Side-chain replacements in a minibinder against SecB

The target is a Corynebacterium protein annotated as the preprotein translocase subunit SecB, possibly a single domain of it. Its site combines a strand of alternating hydrophobic and polar residues with neighboring loops and part of a helix.

Target sequence: MSAQQPSDESVFVRYRFGMLHAERKDLDVTHVDQPDHVNVDLDFDVKAFFNLESAEADITVERDVWDSNIAVRVKGIFEFSKPFSSVDEAKEFVKSTALVRTIHVCLAELDRLARELDVSALAVPLEIEQPLRNVNPVYVDPDEN

Starting binder sequence: SRIPIENKPFPEGEEEMRKALEAVERNAKTPEERLRLKERVIAAYALMYILAGGSRVRVSIEN

Predicted structure:
Amino acid sequence: MSAQQPSDESVFVRYRFGMLHAERKDLDVTHVDQPDHVNVDLDFDVKAFFNLESAEADITVERDVWDSNIAVRVKGIFEFSKPFSSVDEAKEFVKSTALVRTIHVCLAELDRLARELDVSALAVPLEIEQPLRNVNPVYVDPDEN
Amino acid sequence: SRIPIENKPFPEGEEEMRKALEAVERNAKTPEERLRLKERVIAAYALMYILAGGSRVRVSIEN
Repeated sequence: MSAQQPSDESVFVRYRFGMLHAERKDLDVTHVDQPDHVNVDLDFDVKAFFNLESAEADITVERDVWDSNIAVRVKGIFEFSKPFSSVDEAKEFVKSTALVRTIHVCLAELDRLARELDVSALAVPLEIEQPLRNVNPVYVDPDEN
Repeated sequence: SRIPIENKPFPEGEEEMRKALEAVERNAKTPEERLRLKERVIAAYALMYILAGGSRVRVSIEN
């Protein structure tokens, strides 16, 4: 009947940016044709940690191309006012909600930085949620430091 | 210069990426369109790699 997800009132969320980097490589050139050979480096680093009381999504995306380097790291921090009743339920929240919301924040900022540099934005498919469901979040014992 | 970190093997995604890159070579009309389309292929590959259980992927290609 209803989906197994916490109510809006049961989750407090905040985002913290750990890295914002944006750099043009071609400022000294007035007309630049693309070279015949370029390195196009795309890094997606997606990690998540959780227990029954909280979750943390830690996502880094870097785009390093011929005319620019842009990188963003963001942590989405999700605090549950009512703990999940099982590890499987908490893990499902991470896969279906925490990762999805956090990567959208990350990609939106990367797109904003690309516009600031007046370079092409990274074209990311709209169906990003399904791939994220296969990320394996790490359970963290709340008694450990 | 940057030394790439090798991704784990993902032959299904690599084959799809190869096919898509070949189509870009055949169909792109300008160097700018070619680069843009290659970046889209790489992004799609990265998402497929994450779908296959990966958590990080790095891809480098020639234009």

The 63-residue binder meets this site with its second helix and its C-terminal strand. The helix lies against target Val40, Leu42, Phe44 and Pro125, while the strand pairs with the target's strand near the acidic Asp41, Asp43 and Asp45. Nothing here is measured in a laboratory: both the structures and the effect of each change are computed. Each variant is made from the best design so far, the incumbent, and compared with it.

Variant 1. R58H+I61R changes two positions in the binder's strand. Arg58 forms a salt bridge with target Asp43, and Ile61 lightly contacts target Val38, Asn39 and Val40. The variant ranks worse, and the starting design is kept. The model cannot place it reliably on the target. Histidine, being mostly neutral, probably gives up the salt bridge, while arginine brings a charge near two valines. Either could be responsible.

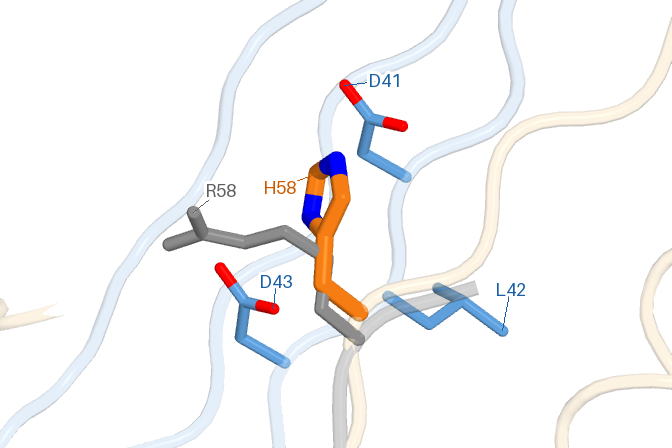
R58H beside target Asp41, Leu42 and Asp43, with the old side chain in gray, the new one in orange and target residues in blue. Here and below, any dashes link polar atoms that lie close in one sampled model; a bond that most other predictions lack is treated as absent in the text.

Variant 2. In I42Y+L47V+R56I, the binder's helix residues Ile42 and Leu47 and its strand residue Arg56 are replaced. The first rests on target Val40 and Leu42, the second on Pro125, Ile128 and Pro131, and the third on Asp45. Predicted affinity is lower, and no dependable complex emerges. Crowding by tyrosine, the shorter reach of valine and the loss of charge beside an acidic strand are all plausible causes.

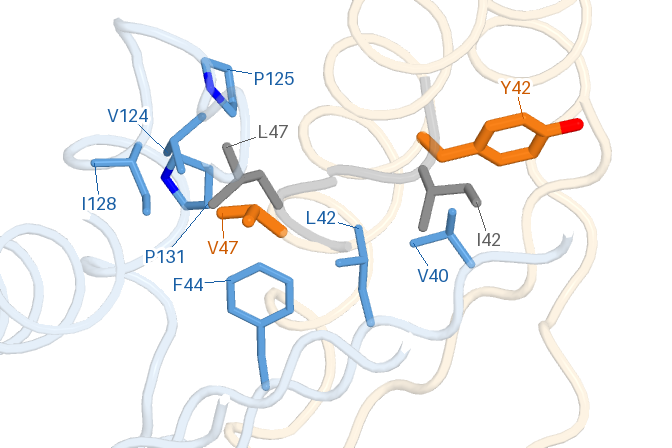
L47V and I42Y among target Val40, Leu42, Phe44, Pro125, Ile128 and Pro131.

Variant 3. S55K alters the binder loop leading into the strand, where Ser55 shares a backbone hydrogen bond with target Val46. The ranking is essentially unchanged, so the incumbent stays. The binder shifts, however: Lys55 grazes target Asp43 and Phe44, and binder Val57 pairs with target Leu42 instead of Phe44. The helix gains contacts at target Pro35 and Val38 and loses others, which may even out.

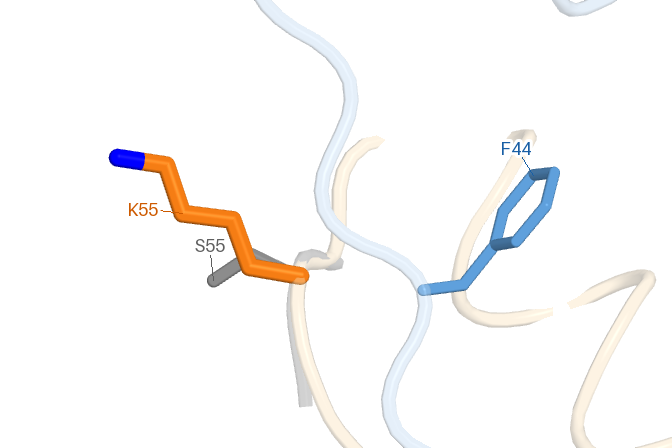
S55K next to target Phe44.

Variant 4. E39R+E62N replaces two acidic binder residues. Glu39, in the helix, lies against target Val40 and forms a salt bridge with target Arg63, while Glu62, in the strand, skims target His37 and Val38. The predicted effect is negative, and the binding geometry becomes uncertain. Repulsion between the new arginine and target Arg63 is a reasonable explanation, although E39R is not tested alone.

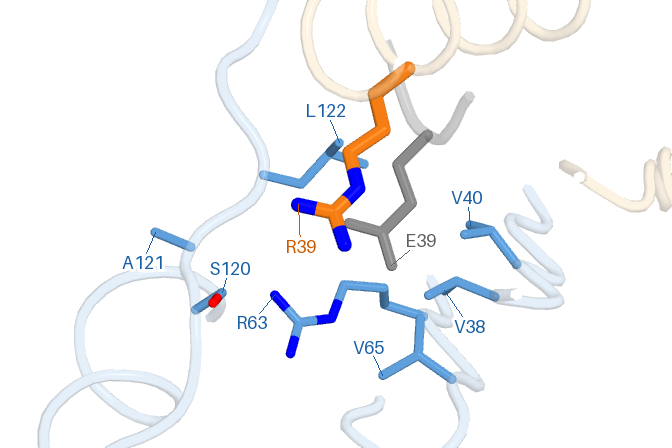
E39R with target Val40, Arg63, Val65 and Ser120.

Variant 5. I61V removes one methyl group from binder Ile61, the strand residue loosely touching target Val38, Asn39 and Val40. The replacement is computed to be favorable and is carried forward. Val61 retains only a light contact with target Val38, and binder Leu51 no longer rests on target Asn134. Valine suits a strand, but these contacts do not explain the gain.

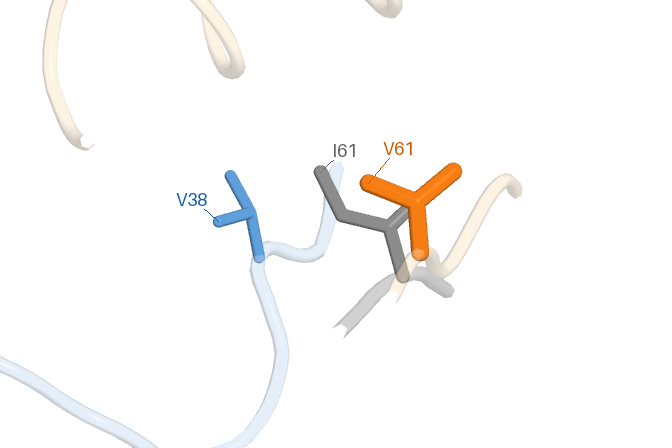
I61V beside target Val38.

Variant 6. R40W+N63L puts hydrophobic residues at two polar binder positions. Arg40, in the helix, leans on target Ala123, and the terminal Asn63 now sits loosely by target Gln34, Asp36 and Val38. By the model, this variant is far less likely to bind, and it has no reliable placement. The indole may be too bulky, and leucine lacks an amide for the largely polar target loop.

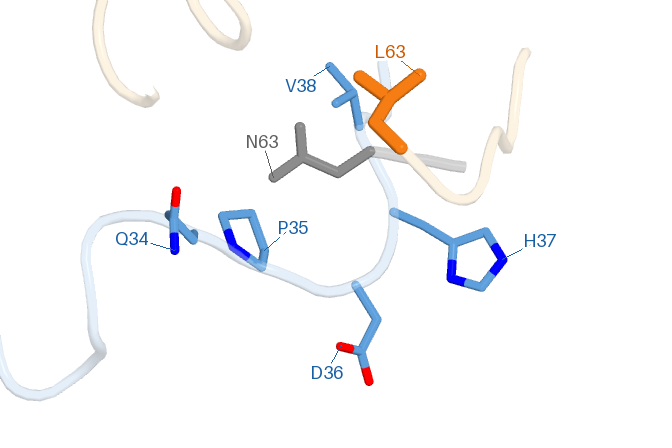
N63L near the target segment from Gln34 to Val38.

Variant 7. I42D+A44N+V59L involves both the binder's helix and its strand. Ile42 sits against target Val40, Ala44 just reaches target Pro125, and Val59 just reaches target Val40. The predicted effect is strongly negative, with no trustworthy pose. The likeliest cause is aspartate, since burying a charge against valine is costly, but the other two replacements may contribute.

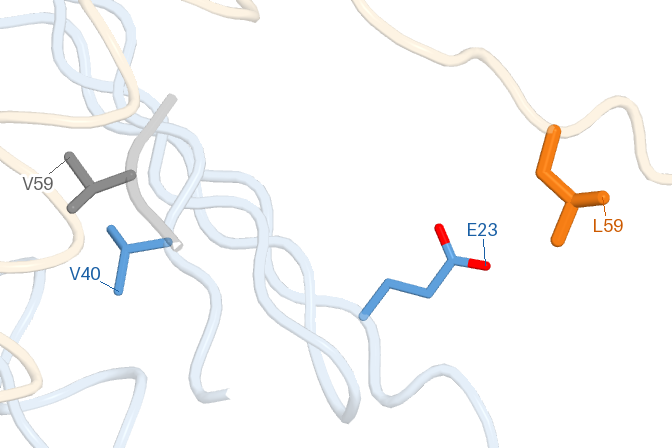
V59L with target Glu23 and Val40.

Variant 8. N63L now appears alone, replacing the binder's terminal asparagine at the edge of target Gln34, Asp36 and Val38. It ranks worse, and the model does not settle on a complex. A polar residue thus appears preferable here. The drop is smaller than in variant 6, which suggests that R40W adds a penalty in that pair.

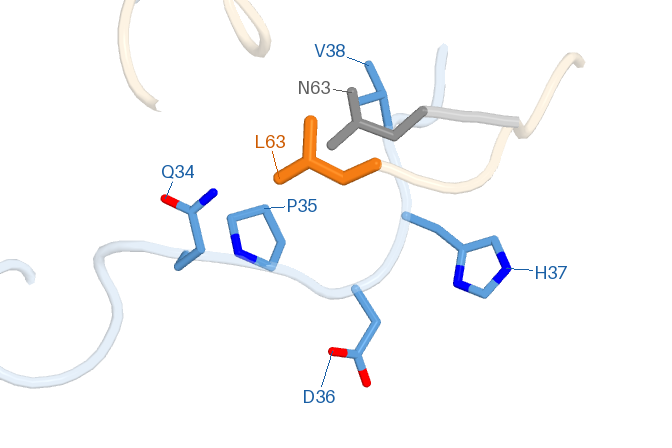
N63L alongside target Gln34, Pro35, Asp36, His37 and Val38.

Variant 9. V59I enlarges a binder strand residue that makes only slight contact with target Val40. Predicted affinity is about the same, and the replacement is not retained. Ile59 forms a backbone hydrogen bond with target Val40. Such a bond needs no particular side chain, and both β-branched residues probably support the strand equally well.

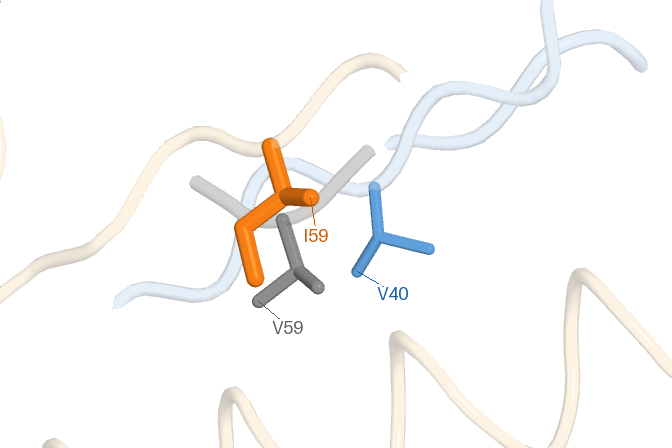
V59I next to target Val40.

Variant 10. R2T+A43M changes binder Arg2, a loop residue with no consistent target contact in the incumbent, and Ala43, a helix residue that scarcely reaches target Leu42 and Leu122. Predicted affinity is higher, and both replacements enter the incumbent. Met43 presses against target Val40 and Leu122, whereas Thr2 finds no steady partner. Binder Leu47 and Ile50 gain contact with target Leu42, although helix contacts with target Ala123 and Ile128 are lost. Methionine plausibly fills hydrophobic space that alanine leaves empty, but its effect is not isolated.

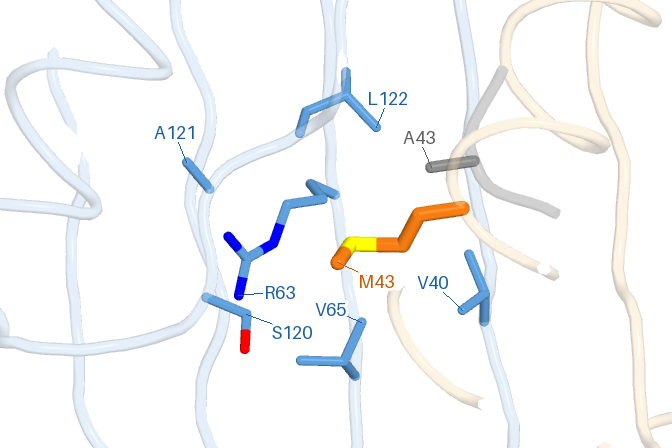
A43M among target Val40, Arg63, Val65 and Leu122.

Variant 11. R56K exchanges one positive residue for another in the binder's strand, where Arg56 now forms salt bridges with target Asp41 and Asp43. The exchange is computed to be unfavorable. Lys56 only brushes target Asp43, Phe44 and Asp45, and helix contacts with target Trp66 and Val38 are lost. Charge alone seems insufficient: arginine's broad guanidinium group can span two carboxylates more readily than lysine's amine.

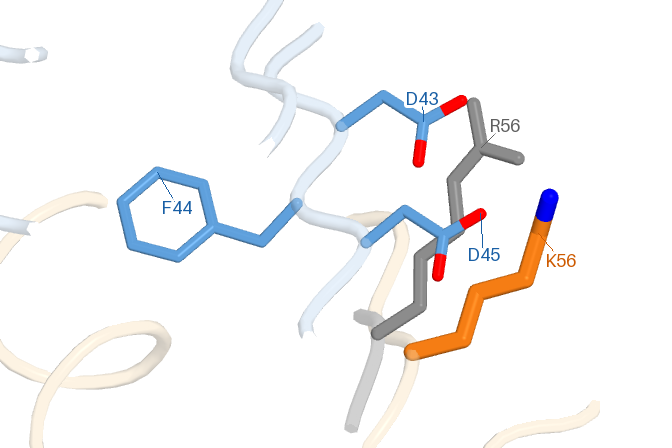
R56K beside target Asp43, Phe44 and Asp45.

Variant 12. K38N shortens and neutralizes binder Lys38, a helix residue lying against target Val38. The variant is less likely to bind, by the model. Asn38 hardly reaches that valine, binder Ile42 loses contact with target Asn39, and binder Asn63 loses a hydrogen bond to target Gln34. Lysine's methylene chain probably serves as a hydrophobic surface here, and asparagine is also a poorer helix former.

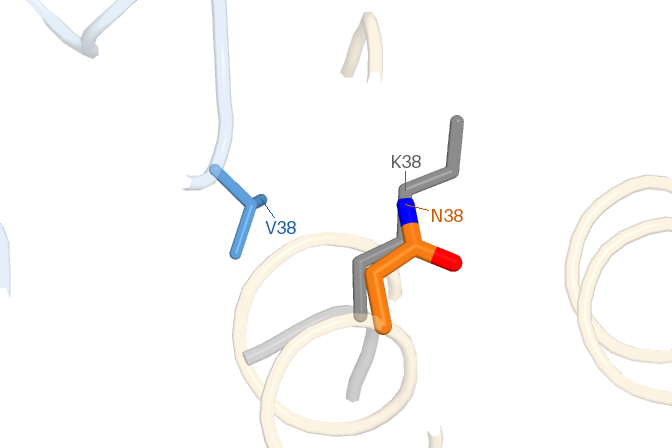
K38N next to target Val38.

Variant 13. L51A trims binder Leu51, near the end of the helix, where it contacts target Ile128 and Pro131. The predicted effect is neutral, and leucine stays. Ala51 still touches target Pro131 and makes a backbone hydrogen bond to target Asn134. That bond may offset the lost packing, or a large side chain may matter little at this edge of the interface.

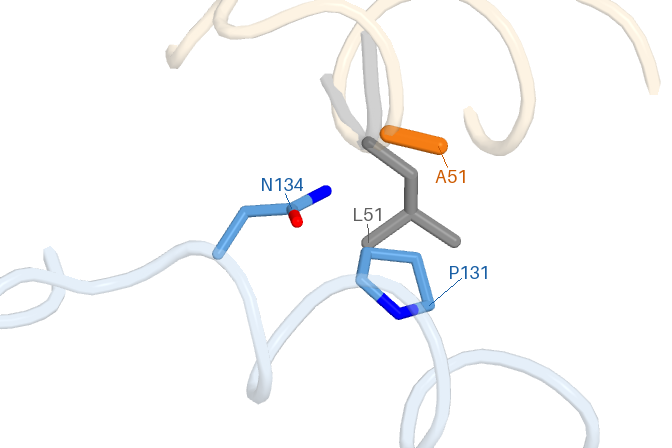
L51A with target Pro131 and Asn134.

Variant 14. L47F+M48K+S55K changes two binder helix residues and the following loop. Leu47 nestles among target Leu42, Phe44, Leu122 and Pro125, Met48 has no steady partner, and the backbone of Ser55 now bonds to target Phe44. The variant ranks better, and all three replacements are kept. Phe47 preserves leucine's contacts and adds target Val124, Lys48 stays clear of the target, and Lys55 keeps the backbone bond. Fuller packing by the aromatic ring is an attractive explanation, given that S55K is neutral in variant 3, but the lysines could also help against this acidic target.

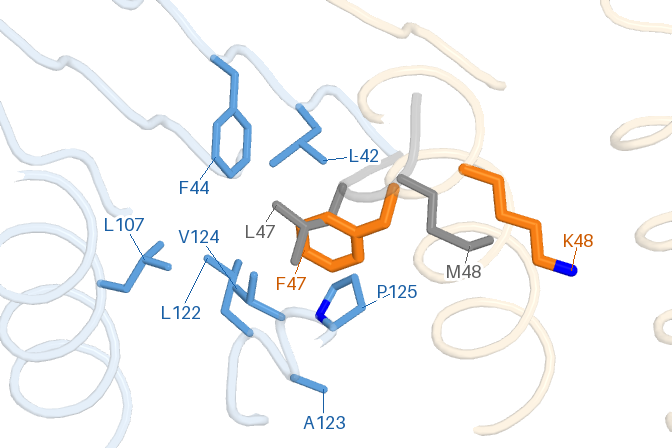
L47F and M48K with target Leu42, Phe44, Leu122, Val124 and Pro125.

Variant 15. A46R introduces a long, charged side chain at binder Ala46, a helix residue in contact with target Leu42. Predicted affinity is much lower, and the model finds no convincing arrangement. The helix probably approaches the target's strand too closely here to accommodate arginine or keep its charge solvated.

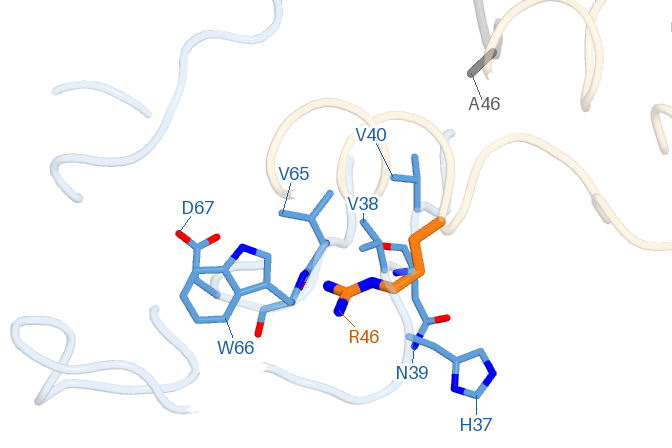
A46R overlaid on the incumbent's pose, with target His37 to Val40 and Val65 to Asp67.

Variant 16. I50Y+K55I changes two binder residues that meet target Phe44: Ile50 through packing from the helix, and Lys55 through a backbone hydrogen bond from the loop. The pair is computed to be strongly unfavorable. Both contacts nevertheless persist, and binder Glu39 trades a hydrogen bond to target Ser120 for one to target Trp66. The contacts do not account for so large a loss, though a poorly accommodated hydroxyl or an exposed isoleucine might contribute.

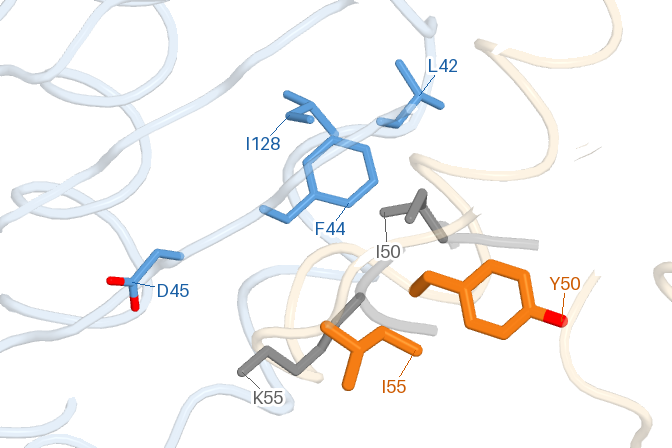
I50Y and K55I near target Leu42, Phe44, Asp45 and Ile128.

Variant 17. S60M+E62L makes the binder's strand more hydrophobic. Ser60 hydrogen-bonds to target Asn39, and Glu62 lies just within reach of target Asp36 and His37. The variant ranks far worse. Met60 rests on target His37 and Asn39 without the hydrogen bond, Leu62 remains marginal, and binder Pro31 and Phe47 lose contact with target Gln34 and Val124, respectively. This face of the strand meets polar residues and appears to need polar partners, though the two replacements are not separated.

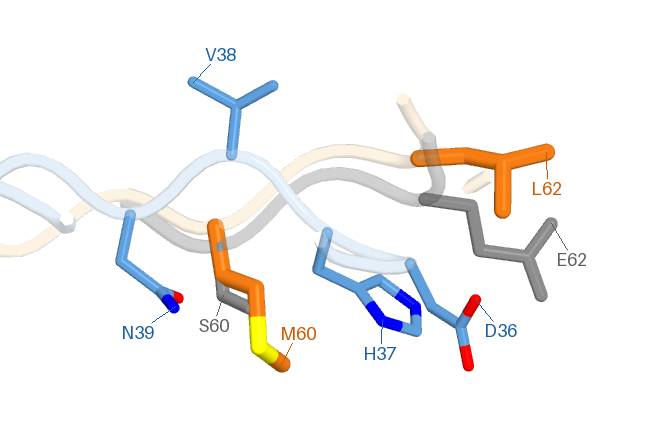
S60M and E62L along target Asp36, His37, Val38 and Asn39.

Variant 18. E39T+F47P+R58E replaces three binder residues. In the helix, Glu39 touches target Val65, hydrogen-bonds to target Ser120 and lies near the like-charged target Asp67, while Phe47 occupies the patch around target Leu42 and Pro125. In the strand, Arg58 grazes target Val40 and Asp41. The predicted effect is large and negative, leaving no credible pose. Proline probably distorts the helix as well as removing the ring, and Glu58 may be repelled by the target's aspartates.

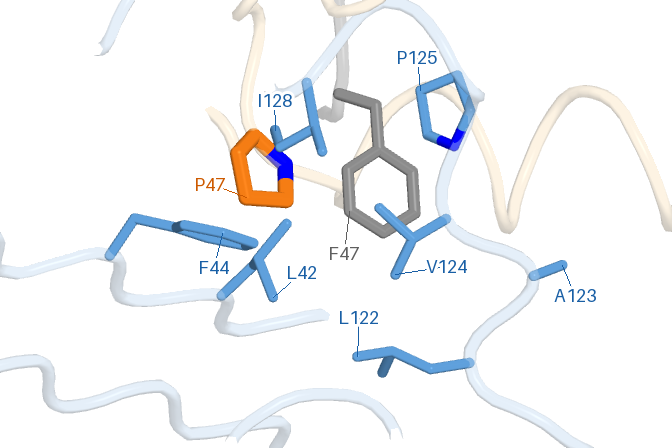
F47P with target Leu42, Phe44, Leu122, Val124 and Pro125.

Variant 19. I42M substitutes an unbranched side chain for binder Ile42, the helix residue now resting on target Val38 and Val40. By the model, the variant is more likely to bind, and it becomes the incumbent. Met42 keeps both contacts and adds target Asn39, while binder Glu39 hydrogen-bonds to the backbone of target Trp66 in place of Ser120. Flexible methionine likely follows the strand's surface more closely while remaining hydrophobic.

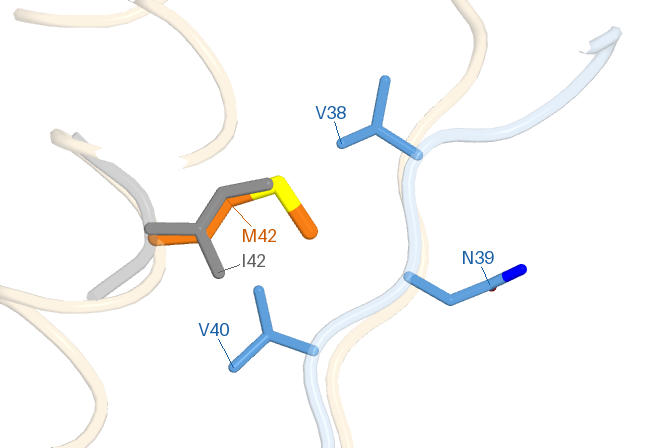
I42M against target Val38, Asn39 and Val40.

The best design overall is variant 19, which carries R2T+I42M+A43M+L47F+M48K+S55K+I61V and ranks far better than the starting binder.

Final binder sequence: STIPIENKPFPEGEEEMRKALEAVERNAKTPEERLRLKERVMMAYAFKYILAGGKRVRVSVEN

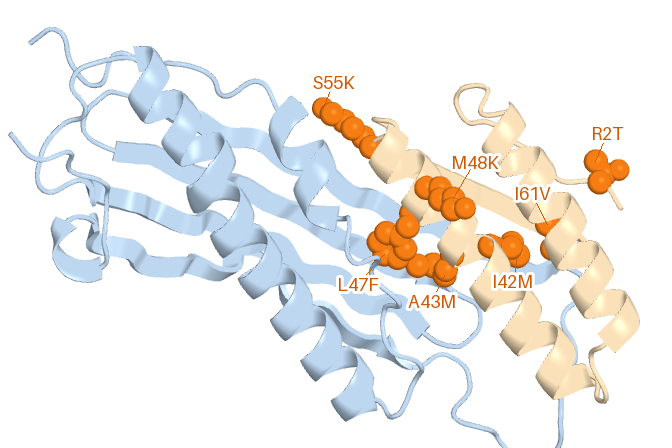
The whole final complex, with the target in pale blue, the binder in pale orange and side chains that differ from the start as orange spheres.

The predictions favor a binder that extends the target's sheet and covers the adjoining hydrophobic surface with a helix. In the confidently modelled final complex, binder Lys55, Val57, Val59 and Val61 pair through their backbones with target Phe44, Leu42, Val40 and Val38, a register two residues away from the starting one. Valine is preferred to isoleucine at binder position 61, while either serves at 59. The intervening binder residues are best kept polar: Arg56 and Arg58 form salt bridges with target Asp41, and Ser60 hydrogen-bonds to target Asn39. At the binder's terminus, Asn63 bonds to the target loop from Gln34 to Asp36.

On the binder's helix, the favored design has methionine at 42 and 43 over target Val40, a small alanine at 46 against target Leu42, and phenylalanine at 47 between target Leu42 and Pro125. It retains the long Lys38, the acidic Glu39 and the aliphatic Ile50, whereas position 51 tolerates alanine. Single replacements argue against asparagine at binder position 38, arginine at 46, lysine at 56 and leucine at 63. With less certainty, the combined replacements warn against charges facing the target's valines, acid facing its aspartates, proline within the helix, and hydrophobic residues on the polar face of the binder's strand.